# Substitutions in a minibinder against a Pontibacter DUF5329 protein

The starting design was a 93-residue, three-helix minibinder set against a loop-rich site on a DUF5329 domain-containing protein from Pontibacter. Nothing was measured in a laboratory: structures and outcomes alike were computed.

Target: MKAYVLLNLTLCAAIISAQDCFAQANTLAITEISANQLSEDQKVAHLIQVVSKMEGAMFIRNGSEHSCRQAAEHLESKWEKHRNNVKTAQGFIEELASRSGLTGEPYKIRFADGSIKTTNEVLLLELKQLEQK

Starting design: SREARRLRRMIRETEDNIREFERIRRWALREARESRGARRREREFIARTMQFIINRLRLLKEYLREVLAGGVDREEYLLASATYDDAMLLFSN

In the binder's first helix, F21 lay against target L102, I24 against target N62, and W27 across target N62, G63 and E105. R23 hydrogen-bonded to the target's S64 and N62 backbone. In the second helix, R43 formed a salt bridge with target E105, while I46 and I53 met target T103 and L102, respectively. L89, in the third helix, rested on target K81 and H82. In the tail, S92 hydrogen-bonded to target H82, and N93 to target N62, S100 and Y107.

Each mutant was built on and compared with the baseline, the best design up to that point.

## L89S

Predicted binding after L89S was far worse than that of the baseline. The leucine had covered target K81 and H82, and the mutant could not be placed reliably. Serine was probably too small and polar to pack against the lysine's hydrocarbon stem and the histidine ring.

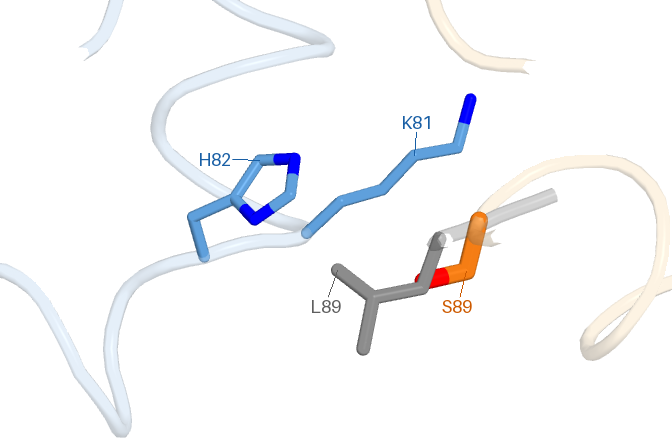
L89S beside target K81 and H82, with the old side chain gray, the new one orange and target residues blue. The close-ups each come from a single predicted structure, whose polar contacts are dashed; the description keeps to bonds found in a majority of the models.

## W27E/M50L

Following W27E/M50L, the target was predicted to be bound far less well. No dependable pose emerged. Glutamate replaced a broad ring with a negative charge near target E105, a plausible source of repulsion. However, M50, which had grazed target L102 and T103, changed too, so neither substitution could be blamed alone.

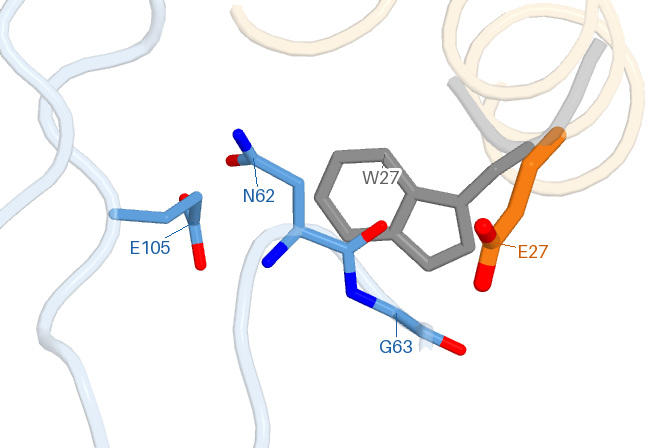
W27E laid onto the earlier pose, with target N62, G63 and E105.

## I24Y

For I24Y, the model expected binding to fall steeply. Isoleucine had fitted against target N62, and the mutant's placement was uncertain. There may have been too little room for an aromatic ring.

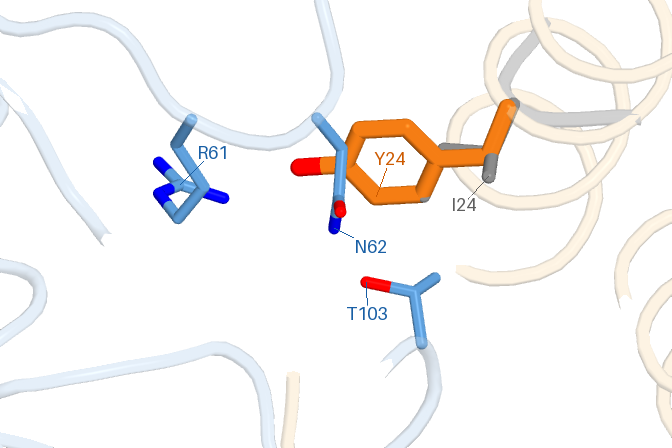
I24Y laid onto the earlier pose, with target R61, N62 and T103.

## F91Y/N93D

When F91Y/N93D was introduced, the modelled complex was tighter, and both substitutions were carried forward. Position 91 only brushed target L102, before and after. The D93 side chain hydrogen-bonded to the target's N62, S100, Y107 and G101 backbone, while its own backbone bonded to target H74, K78 and Y107. Binder M50 also replaced I53 against target L102. A carboxylate seemed well suited to this cluster of hydrogen-bond donors, although N93D was not tested alone.

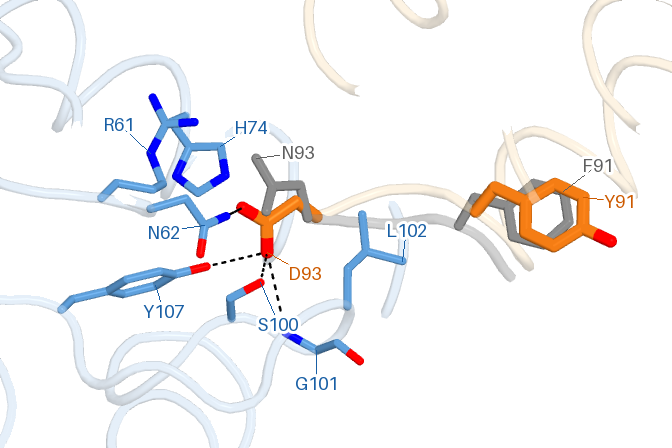
F91Y/N93D with target N62, H74, S100, G101, L102 and Y107.

## D93Y

Grafting D93Y onto the baseline greatly loosened its predicted grip. The aspartate's network around target S100 and Y107 gave way to an uncertain pose. A bulky, neutral phenol probably could not stand in for the compact carboxylate.

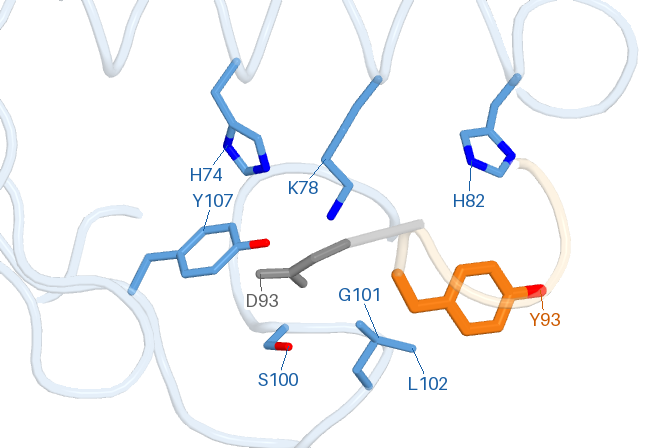
D93Y laid onto the earlier pose, with target H74, K78, S100 and Y107.

## R23S

Computed binding after R23S was weaker than the baseline's. Arginine had reached the backbone of target N62, whereas serine only skimmed target S64, suggesting that length mattered. The binder shifted and its E20 paired with target R61, but D93 lost contact with target H74 and L102.

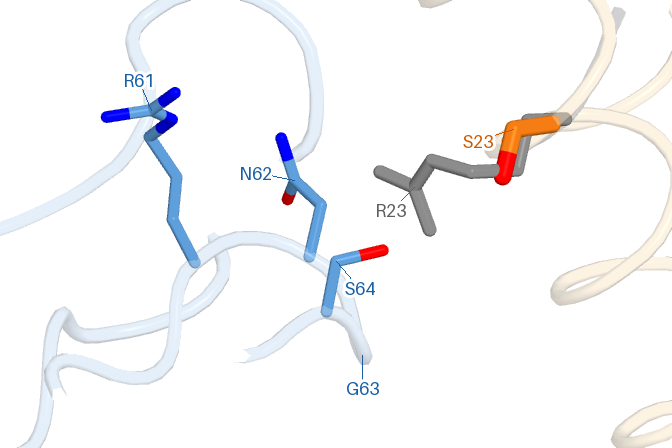
R23S with target R61, N62, G63 and S64.

## D93T

Following D93T, the target was expected to be held less well. In a shifted pose, threonine hydrogen-bonded to target R61 and, through its backbone, to target S100 and Y107, but much of the aspartate's network disappeared. A hydroxyl apparently replaced the carboxylate only in part.

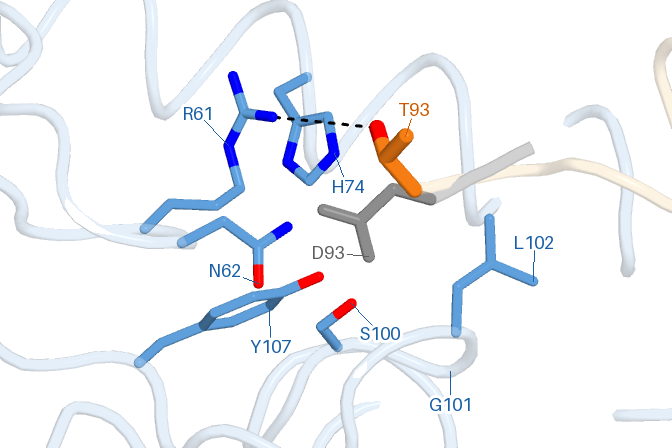
D93T with target R61, N62, S100 and Y107.

## W27V/D93F

For W27V/D93F, predicted binding dropped sharply. No trustworthy arrangement was found. Valine offered less surface to target N62, G63 and E105, and the phenylalanine ring could not reproduce the aspartate's hydrogen bonds. Either change, or both, could have been responsible.

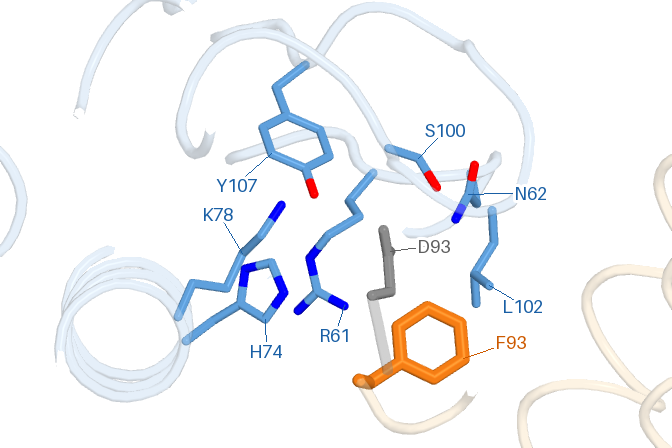
D93F laid onto the earlier pose, with target N62, H74, S100 and Y107.

## S92W

With S92W introduced, the computed complex was weaker. Serine had lightly touched target K81, H82 and L102. Tryptophan settled against target S77 and K78, but the binder moved and its M50 no longer packed against target L102. Accommodating the ring seemed to cost packing elsewhere.

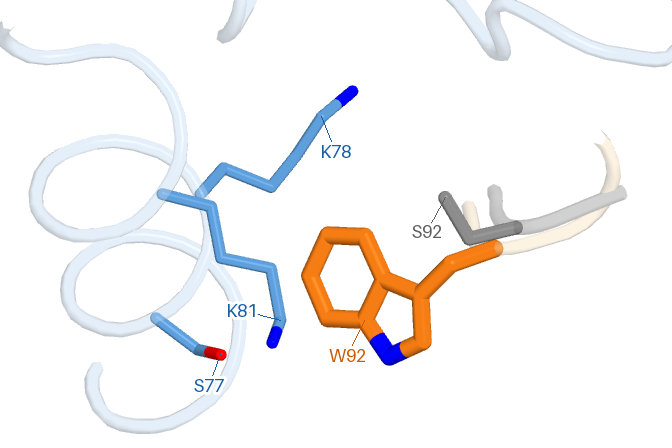
S92W with target S77, K78 and K81, the old binder laid onto the new pose.

## I24L/S92Y

Adding I24L/S92Y to the baseline severely loosened its modelled grip. The pose was too uncertain to show why. Leucine altered the branching beside target N62 and tyrosine added bulk near target K81 and H82, but their effects could not be separated.

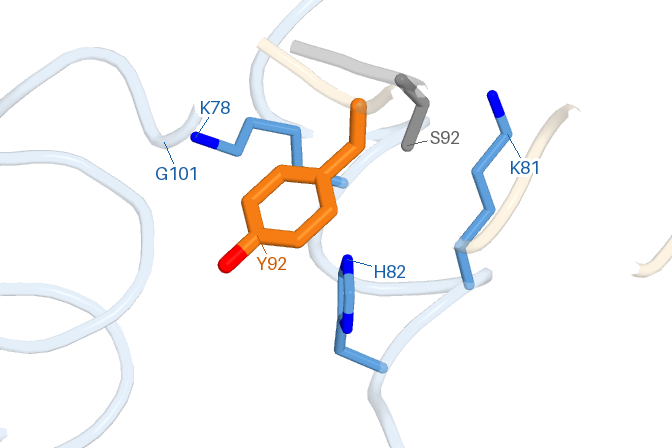
S92Y laid onto the earlier pose, with target K78, K81, H82 and G101.

## E42R

Predicted binding after E42R was better than the baseline's, and the substitution was kept. The glutamate, in the second helix, had made no consistent contact, whereas arginine formed a salt bridge with target E105. Reversing the charge probably gave that acidic residue a useful partner alongside binder R43.

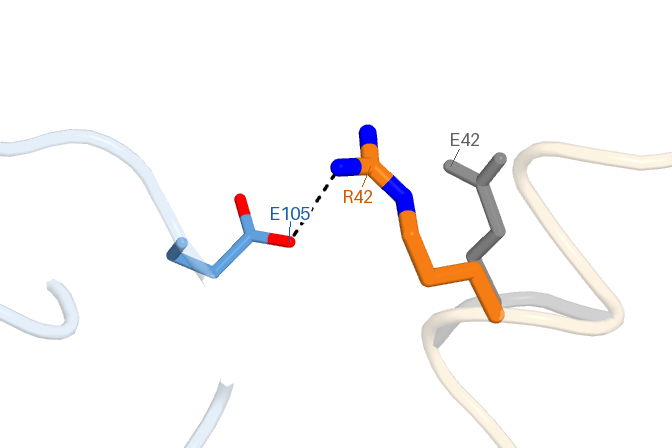
E42R with target E105, the old binder laid onto the new pose.

## R43Y

Following R43Y, the target was predicted to be bound better, and this mutant became the baseline. Tyrosine exchanged the arginine's salt bridge with target E105 for a hydrogen bond and packing against the same residue. With binder R42 already supplying a charge, a ring may have been more useful than another arginine. Elsewhere, L89 gained packing against target H82, while D93 lost packing against target S100 and a hydrogen bond to target Y107.

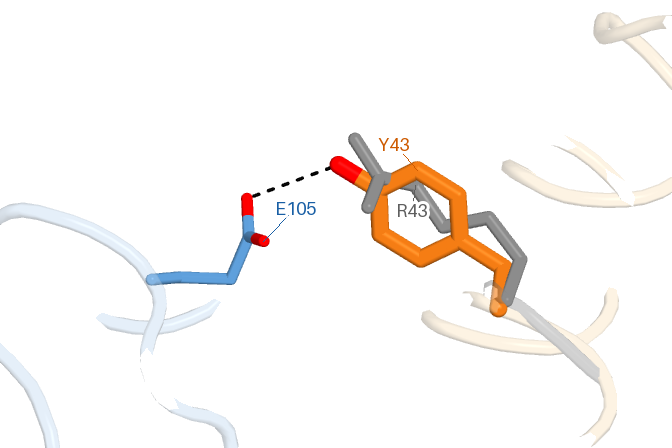
R43Y with target E105, the old binder laid onto the new pose.

## W27H

For W27H, the model expected a large fall in binding. Histidine still lay across target N62, G63 and E105, and even hydrogen-bonded to the last, so local contacts explained little. The pose shifted, however, breaking the salt bridges from R42 to target E105 and from D93 to target R61. The larger indole may have held the binder in register.

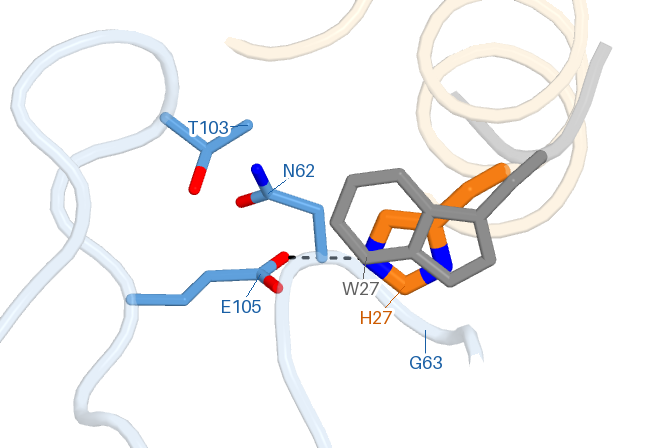
W27H with target N62, G63, T103 and E105.

## R56Q/Y63E

When R56Q/Y63E was introduced into the second helix, the predicted complex was weaker. Position 56 made no lasting contact in either form, while position 63 lost its packing against target M1. The binder shifted, losing packing between M50 and target L102 and between L89 and target H82. Neither substitution was examined separately.

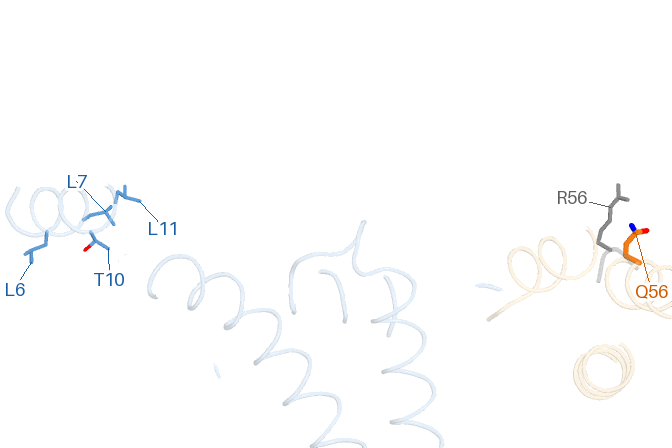
R56Q with target L6, L7, T10 and L11.

## F21V

Grafting F21V onto the baseline improved its predicted grip, and valine was retained. Phenylalanine had packed against target L102, which valine scarcely reached. Meanwhile M50 gained packing against target T103, S92 hydrogen-bonded to target K81, and the D93 backbone traded bonds to target K78 and Y107 for one to target H74. Removing bulk may have let the surrounding interface settle.

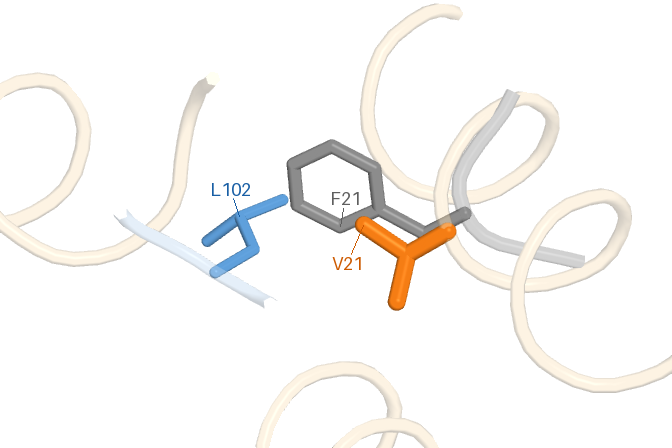
F21V with target L102.

## I46Y

Modelled binding after I46Y was worse than the baseline's. Tyrosine preserved the packing against target T103 and E105 and added a hydrogen bond to the latter. However, Y43 lost its hold on target E105, and S92 its bond to target K81. The two tyrosines apparently competed for one partner.

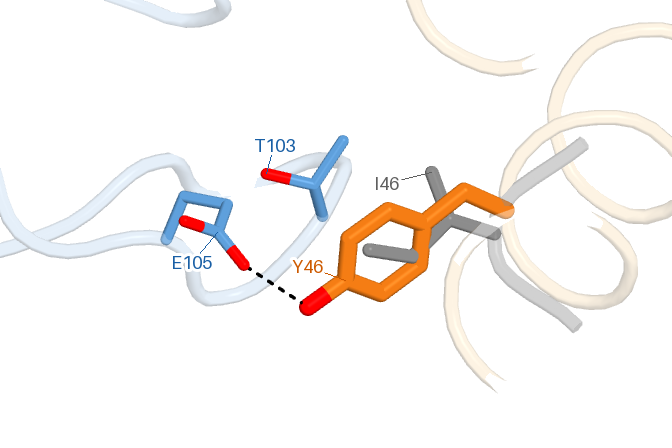
I46Y with target T103 and E105.

## T49A

Following T49A, the target was expected to be bound about equally well, and the baseline was left unchanged. Threonine, in the second helix, had only grazed target L102, and alanine made no regular contact. R23 lost its hydrogen bond to target S64 at little apparent cost.

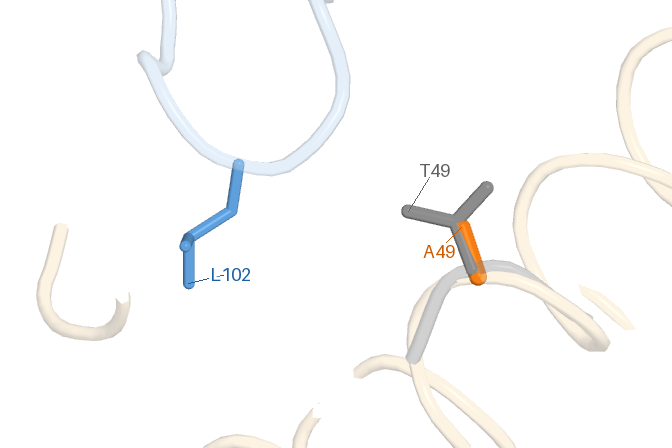
T49A with target L102.

## F21V/E42R/R43Y/F91Y/N93D

The best design overall combined these substitutions. It had a confidently modelled interface and was predicted to bind far better than the starting design.

Final design: SREARRLRRMIRETEDNIREVERIRRWALREARESRGARRRRYEFIARTMQFIINRLRLLKEYLREVLAGGVDREEYLLASATYDDAMLLYSD

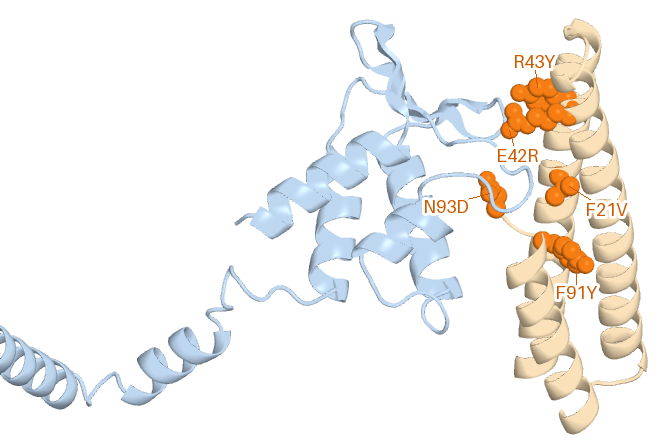
The final complex, with the target pale blue, the binder pale orange and side chains that differ from the start as orange spheres.

## What this target wants from a binder

The predictions favored a compact carboxylate at binder position 93, among target R61, N62, S100, G101 and Y107. Along the target's N62–S64 stretch, they favored a long hydrogen-bond donor at binder position 23, isoleucine at 24 and the broad tryptophan ring at 27. Target E105 was best served by complementary partners on the binder: a positive charge at 42, tyrosine at 43 and aliphatic packing at 46. Binder M50 supplied hydrophobic contact with target L102 and T103, as L89 did with target K81 and H82, while valine was preferred to phenylalanine at binder position 21.

The predictions disfavored aromatic bulk at binder positions 24, 46, 92 and 93, and the smaller side chains tried at 23, 27 and 89. They also argued for judging each substitution across the whole interface, since a new local contact often came with losses elsewhere.